# Reading substitutions in a nanobody against a Pectobacterium HEAT repeat protein

The starting design was a 125-residue nanobody directed at a HEAT repeat domain-containing protein from Pectobacterium. All structures and binding outcomes here were computed, and none was measured in an experiment. Residues are numbered sequentially along each chain, not by an antibody scheme.

Target sequence: MKNNKEIMEKFDSLCYDEKIEFLADFQENLDLDIANFLMEVSLNRRNDDELRIEAIKVIGLYKGQYDDREIKGKLFSIVFSEDEDDEVKVYVLNTLSFLDLDGKDIELAKKIINSNEYILVREAAFSLVSNNKNIPEARDVLFSLKDDEVFGKSAQRELN

Starting nanobody: QVQLVESGGGSVQAGGSLRLSCAASGSLAFVNAMGWFRQAPGKEREGVAALRISDGDTYYANSVKGRFTVSLDNAKNTVYLQMNSLKPEDTALYYCAAGPVFLGFELGSRFRAYWGQGTQVTVSA

This is the structural model for those sequences.
């Protein structure tokens, strides 16, 4: 499959189970057009969460083949949605950790860590930060958490 | 798609040792935690040991601390459970699990996790 239109048309023609398999075994090149297409699959609440999650995972697995600046914003918008499923939020945060992050992204993750979100969503945001310690703001967040009741031991371990 | 293949189960006398293995294959990029769960007849499935893949941090159920050790061979994508000083109450079907998060044993209770088929461990008095 070499043509973006053909990839999109093929996907749209598949039944639900075939769509899942296509994304799980994704072997196409992922440029910005295909990334935006999968982002729309992920944003569409009429799709079951399993399909949305598979599309989100592909976006992360093919980092660097597209400019992810706008995609990152859309992914974060899913996490900040109050009515979104916690499992979707966890996979979105795990996907974001693969992308090209900057200090602004780390600040958004910090807000999630310190929020009233479900603890596993907060843990996923913590992992995003700890996996990106090359960014100075990520190390600052870890330092700020070293005495935290939930994350303190993990933060101290990551700083060593 | 993630496949988990357990091995190493069997029968042993109390005080003995066994080592379980779980080889993972497939699309592992979103597997951030692996662990071991067990289910004895008539009981609910319970967490035994778990490992965060990024830094090797581990978590153990109180009933197995000091006796069981979970470890990872990254080159083989294989997690191990070394079980020492086995007791009859350790008798159970042991499952390998893999998933996106690690905090205690939340790996497979609320979130979709990948599961192996299980390997039987029987400890006789």
């Amino acid at each position: 499959m070499k043509n973006n239109k053909e990839i999109m048309e093929k996907f749209d023609s598949l039944c639900y189970d075939e769509k899942i398999e296509f994304l799980a075994d994704f072997q196409e090149n992922l440029d910005l057009d295909i990334a935006n297409f999968l982002m729309e699959v992920s944003l569409n609440r009429r799709n079951d969460d399993e399909l949305r999650i598979e599309a989100i995972k592909v976006i992360g697995l093919y980092k660097g083949q597209y400019d992810d600046r706008e995609i990152k914003g859309k992914l974060f918008s899913i996490v900040f949605s109050e009515d979104e499923d916690d499992e979707v939020k966890v996979y979105v945060l795990n996907t974001l950790s693969f992308l090209d992050l900057d200090g602004k992204d780390i600040e958004l993750a910090k807000k999630i860590i310190n929020s009233n979100e479900y603890i596993l969503v907060r843990e996923a945001a913590f992992s995003l930060v700890s996996n990106n310690k090359n960014i100075p703001e990520a190390r600052d967040v870890l330092f700020s958490l070293k005495d935290d009741e939930v994350f303190g031991k993990s933060a101290q371990r990551e700083l060593n | 798609q993630v496949q988990l293949v357990e091995s190493g189960g069997g029968s042993v006398q109390a005080g003995g040792s066994l080592r379980l293995s779980c080889a993972a294959s497939g699309s592992l990029a979103f597997v951030n935690a692996m662990g071991w769960f067990r289910q004895a007849p008539g009981k609910e499935r319970e967490g035994v040991a778990a490992l965060r893949i990024s830094d090797g941090d581990t978590y153990y159920a109180n009933s197995v601390k000091g006796r069981f050790t979970v470890s990872l061979d990254n080159a083989k994508n294989t997690v191990y459970l070394q079980m020492n000083s086995l007791k009859p109450e350790d008798t159970a079907l042991y499952y390998c699990a893999a998933g996106p998060v690690f905090l205690g044993f939340e790996l497979g209770s609320r979130f979709r996790a990948y599961w192996g088929q299980g390997t039987q461990v029987t400890v006789s008095a």

The nanobody lay across a largely helical surface. In CDR1, A29 and F30 rested against the target's F98. In CDR2, D55 and D57 formed salt bridges with the target's R157. CDR3 covered the target's V90, Y118 and L120 and reached its acidic D86 and E87. This design served as the first lead.

## 1. S27F

The binder's S27, in CDR1, had no stable contact with the target. Predicted affinity following S27F decreased relative to the current lead. No reliable pose emerged, so the contacts offered no explanation.

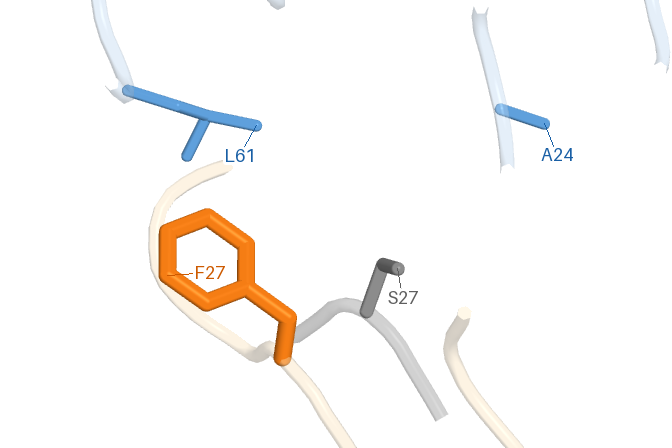
S27F near the target's A24 and L61, with the old side chain in gray, the new in orange and target residues in blue. Dashes in these pictures mark polar contacts in a single prediction; only those that persist from model to model count as bonds in the text.

## 2. F30L + P100K + F102I

The binder's F30 lay against the target's K57, L61, Y91, N94, T95 and F98. In CDR3, P100 touched the target's V90 and Y91 and hydrogen-bonded through its backbone to N94, while F102 grazed E123.

This variant behaved as a severely compromised binder in the prediction, with no dependable pose. Losing an aromatic ring or placing a charge on a nonpolar patch could each have hurt, but the effects could not be separated.

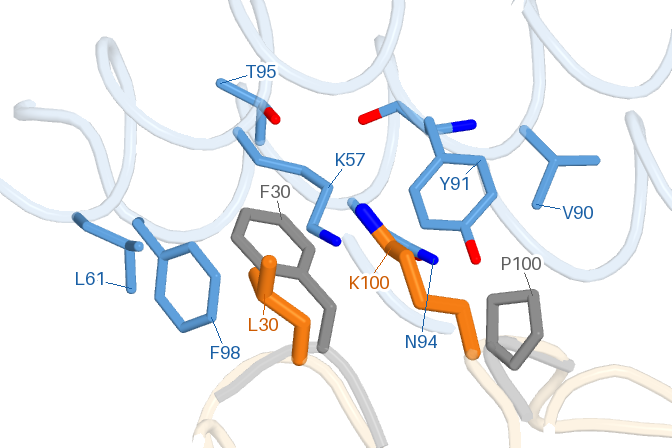
F30L and P100K with the target's K57, L61, V90, Y91, N94, T95 and F98.

## 3. F30I

Here only the binder's F30 changed, exchanging its broad contact around the target's F98 for a smaller, branched side chain. With isoleucine in place, predicted affinity fell sharply, and the binder could not be placed with confidence. In this background, the ring apparently supplied packing that isoleucine could not replace.

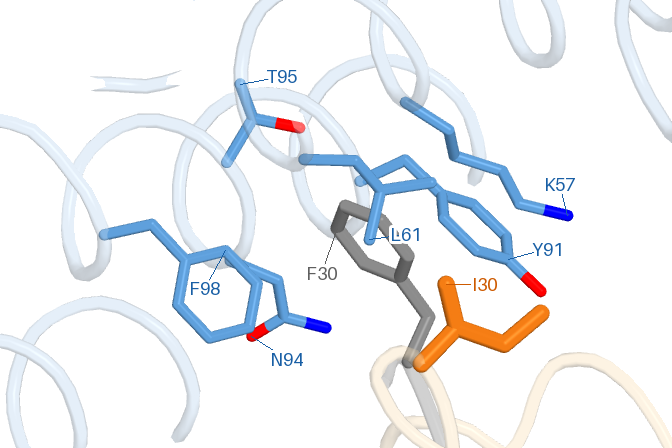
F30I beside the target's L61, Y91, N94 and F98.

## 4. S54R

The binder's S54, in CDR2, only brushed the target's N131. Once S54R was made, the modelled interaction was greatly strengthened, and the variant became the current lead.

Arginine formed a salt bridge with the target's E158, hydrogen-bonded to N131 and the backbone of S130, and lay against both of those residues. Its length and hydrogen-bond donors probably let it reach partners that serine could not, outweighing the nearby positive charge of the target's K133.

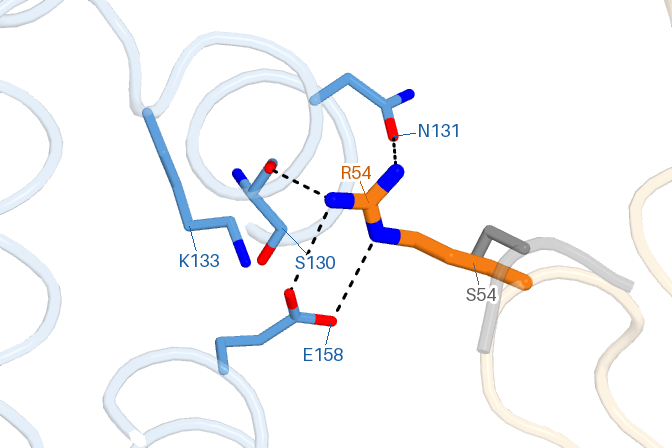
S54R with the target's S130, N131, K133 and E158.

## 5. R54S + E106K + F111E

The binder's R54 held the polar contacts just described. In CDR3, E106 hydrogen-bonded to the target's Y118 and touched L120, while F111 sat against D86, E87, V90, Y118 and L120.

Computed affinity dropped far below that of the current lead, and no trustworthy pose remained. Undoing S54R presumably contributed, though the CDR3 substitutions may have done so too.

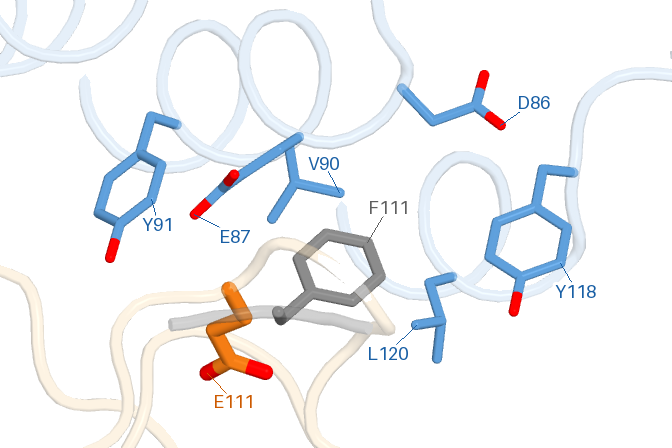
F111E among the target's D86, E87, V90, Y91, Y118 and L120.

## 6. F30I

This substitution was now made in the lead carrying R54, where the binder's F30 still covered the target's patch around L61 and F98. The variant was predicted to be a much poorer binder, again without a reliable pose. The added CDR2 contacts seemingly could not offset the missing ring.

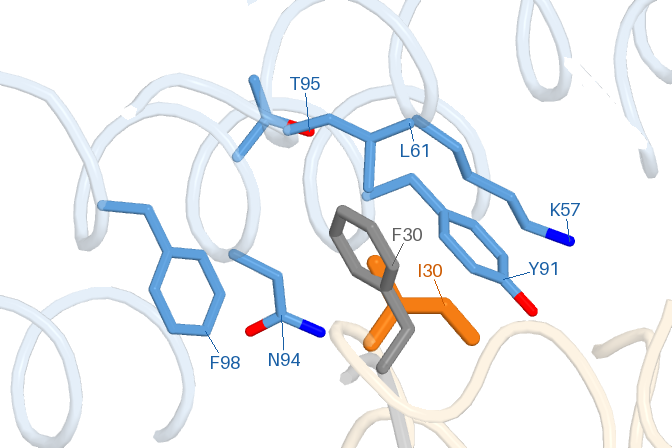
F30I with the target's K57, L61, Y91, N94, T95 and F98.

## 7. F111A

The binder's F111 spanned the target's nonpolar V90 and L120, aromatic Y118, and acidic D86 and E87. When alanine took its place, predicted affinity fell steeply.

A111 kept only a glancing contact with the target's E87, and the binder's R110 lost its salt bridge to the target's D86. The ring probably both filled this site and steadied the neighboring loop.

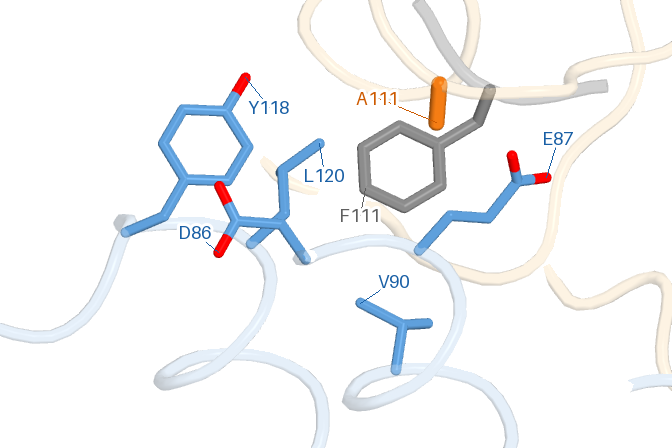
F111A with the target's D86, E87, V90, Y118 and L120.

## 8. R52H

In the current lead, the binder's R52, in CDR2, formed a salt bridge with the target's E123 and a hydrogen bond with S154, close to the like-charged R157. R52H badly undermined the modelled interaction.

Histidine made no lasting contact. Being shorter and mostly uncharged, it probably could not reach or pair with arginine's partners.

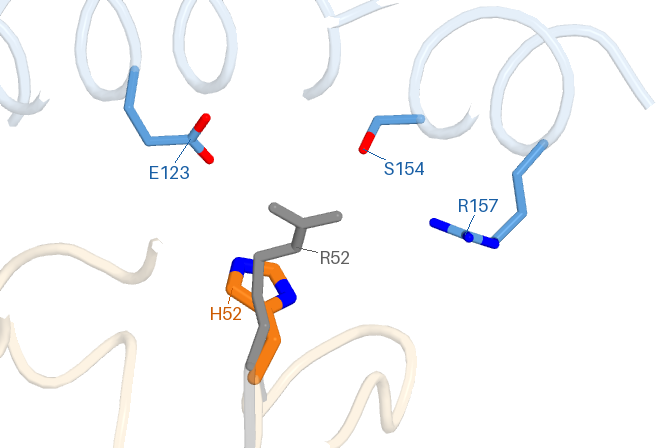
R52H near the target's E123, S154 and R157.

## 9. F111Y

This substitution added a hydroxyl to the binder's F111, the ring seated by the target's V90, Y118 and L120. Predicted affinity decreased against the current lead.

Y111 rested only on the target's E87. The binder's R110 lost the target's D86 and Y118, and its V101 shifted from the target's V90 to E123. The site seemed to accommodate the hydroxyl poorly, although tyrosine cost less than alanine.

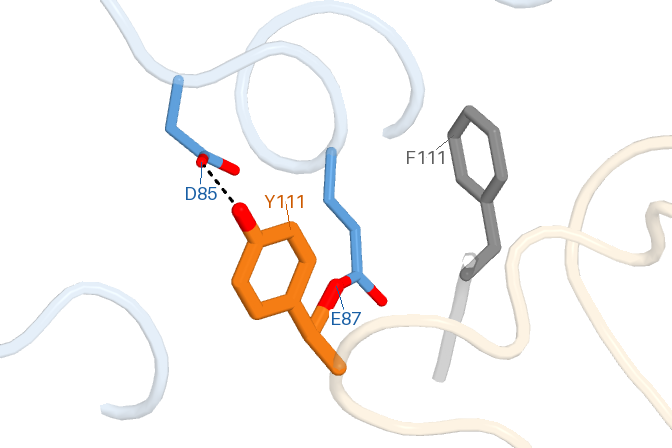
F111Y beside the target's D85 and E87.

## 10. G104A

The binder's G104, in CDR3, made no persistent contact. G104A behaved as an improved binder in the prediction and became the current lead.

The new methyl group settled against the target's L120. Nearby packing rearranged: the binder's R54, D55 and V101 gained contact with the target's E158, R157 and E123, respectively, while F30 lost the target's Y91 and V101 lost V90. Alanine may have helped by covering nonpolar surface and stiffening the loop.

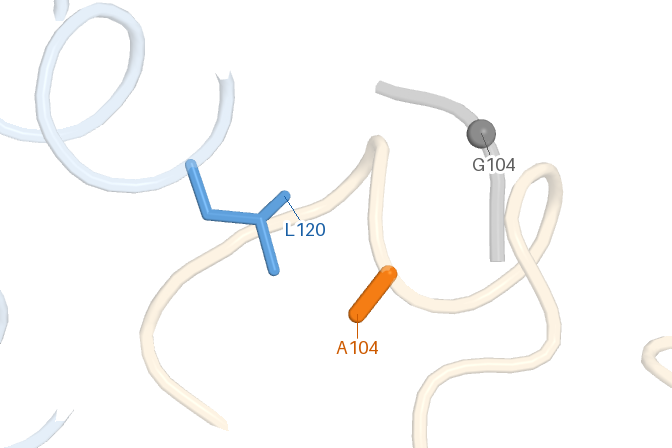
G104A next to the target's L120.

## 11. R54S + P100A + F111E

The binder's R54 engaged the target's S130, N131 and E158. P100 lay on the target's V90 and Y91, and F111 on D86, E87, V90 and L120.

With these substitutions, expected affinity fell heavily, and no credible pose was found. All three contact sites changed together, so the role of P100A remained unknown.

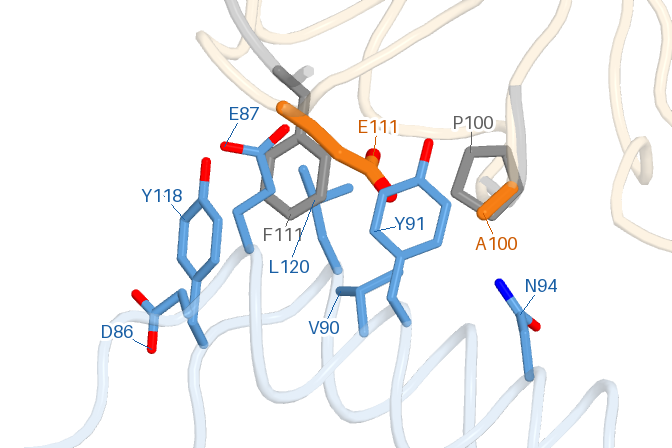
F111E and P100A with the target's D86, E87, V90, Y91, N94, Y118 and L120.

## 12. F111E

This variant isolated the replacement of the binder's F111, whose ring lay beside the target's D86, E87, V90 and L120. The predicted interaction was severely weakened.

E111 held no stable contact, although the binder's F30 regained the target's Y91. Glutamate probably gave up nonpolar packing while bringing negative charge toward an acidic patch.

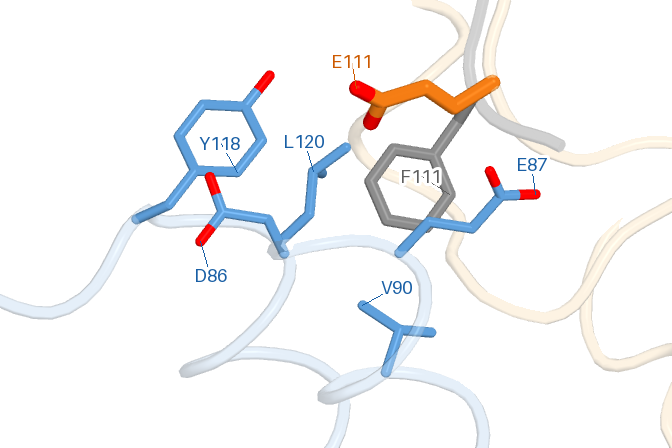
F111E with the target's D86, E87, V90, Y118 and L120.

## 13. R54Y

The binder's R54 paired with the target's E158 and hydrogen-bonded to S130 and N131. Following R54Y, computed affinity declined relative to the current lead.

Tyrosine hydrogen-bonded to the target's S127 and touched S127, S130 and E158. The binder's R52 gained a hydrogen bond to the target's S154, while F111 lost D86. These new contacts apparently did not repay the loss of arginine's salt bridge and hydrogen bonds.

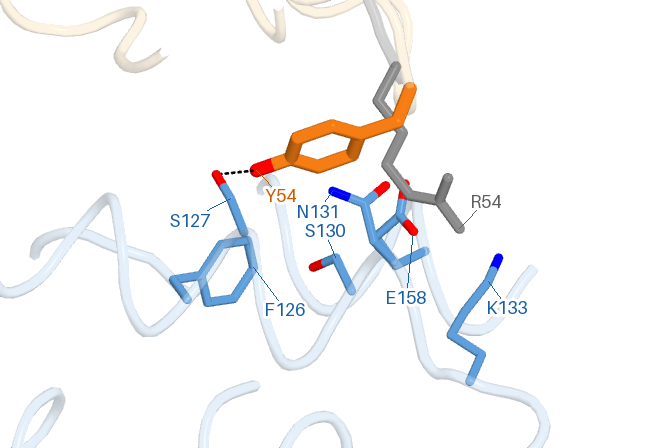
R54Y among the target's F126, S127, S130, N131, K133 and E158.

## 14. F30I + I53L + A113M

The binder's F30 touched the target's K57, L61, N94, T95 and F98. I53, in CDR2, had no stable contact, and A113, in CDR3, grazed the target's Y91. The variant was predicted to be an improved binder and became the current lead.

I30 lay against the target's F98 and made a backbone hydrogen bond to N94. L53 remained out of contact, and M113 still only skimmed the target's Y91. The binder's A29 lost the target's F98, and R54 traded packing on E158 for N131.

The contacts did not explain the gain, and no single substitution could be credited. F30I had been costly alone, so its effect probably depended on context, whether its two companions or the inherited A104.

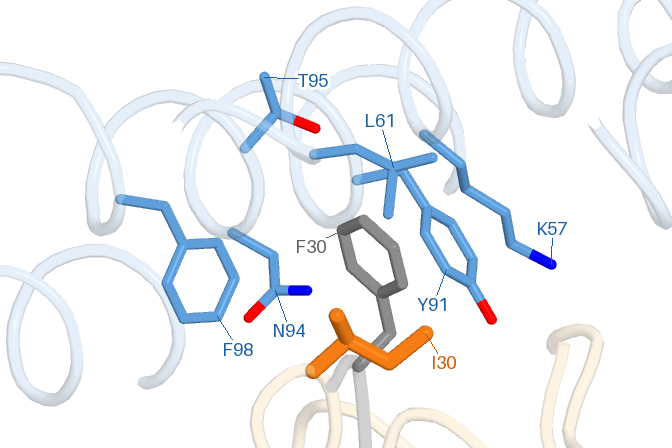
F30I beside the target's K57, L61, Y91, N94, T95 and F98.

## 15. F111R

The binder's F111 contacted the target's D86, E87, V90, Y118 and L120. With arginine there, predicted affinity fell sharply, leaving no convincing pose. Positive charge might seem to suit the acidic neighbors, but this site apparently depended more on a nonpolar ring.

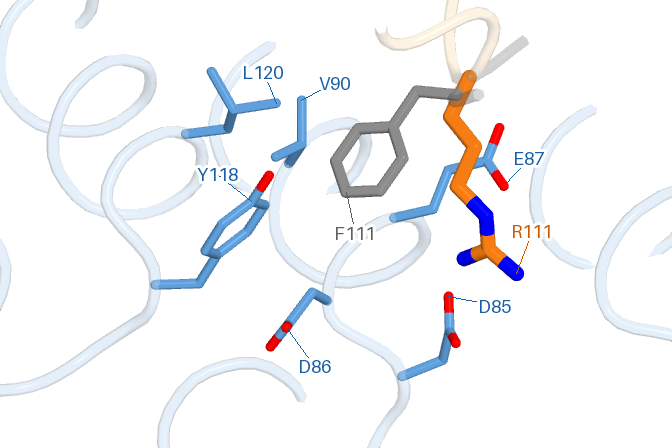
F111R with the target's D85, D86, E87, V90, Y118 and L120.

## 16. R112K

The binder's R112, in CDR3, touched the target's E50 and E87, formed a salt bridge with E87, and made backbone hydrogen bonds to E87 and Y91. After R112K, the modelled interaction was about the same as in the current lead, which was retained.

Lysine kept the backbone bonds and moved the salt bridge to the target's E50. Either positive side chain seemed able to find an acidic partner.

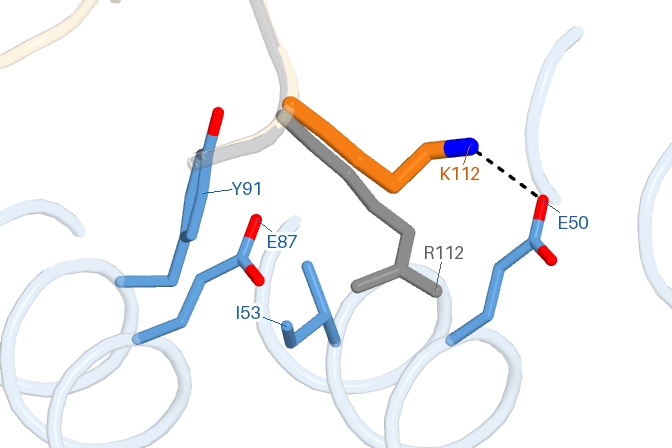
R112K with the target's E50, I53, E87 and Y91.

## The resulting design

The best design was variant 14, carrying F30I + I53L + S54R + G104A + A113M. It was predicted to bind far better than the start, with a confidently modelled interface.

Final nanobody: QVQLVESGGGSVQAGGSLRLSCAASGSLAIVNAMGWFRQAPGKEREGVAALRLRDGDTYYANSVKGRFTVSLDNAKNTVYLQMNSLKPEDTALYYCAAGPVFLAFELGSRFRMYWGQGTQVTVSA

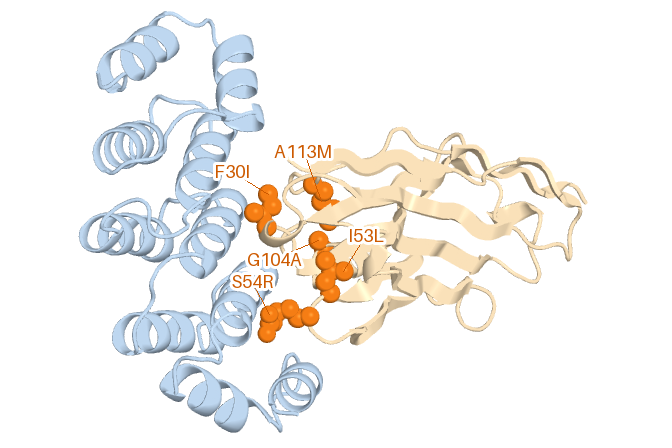
The final complex, with the target in pale blue, the binder in pale orange and side chains that differ from the start as orange spheres.

## What this target wants from a binder

In CDR3, the predictions favored phenylalanine at binder position 111, against the target's V90, Y118 and L120. Alanine, either charge and even tyrosine were worse. Alanine was preferred over glycine at 104, and arginine or lysine served at 112. The binder's P100 and V101 also covered the target's V90 in the final model, but neither was varied alone.

In CDR2, the predictions favored arginine at 52 and 54, where it could reach the target's acidic and polar groups around E158 and S130. Histidine at 52 and serine or tyrosine at 54 are best avoided. The binder's D55 and D57, never varied, complemented the target's basic K153 and R157.

In CDR1, position 30 carried hydrophobic contact with the target's F98. The predictions favored keeping phenylalanine there over a lone change to isoleucine, which fared well only alongside L53, A104 and M113. They also disfavored phenylalanine at position 27.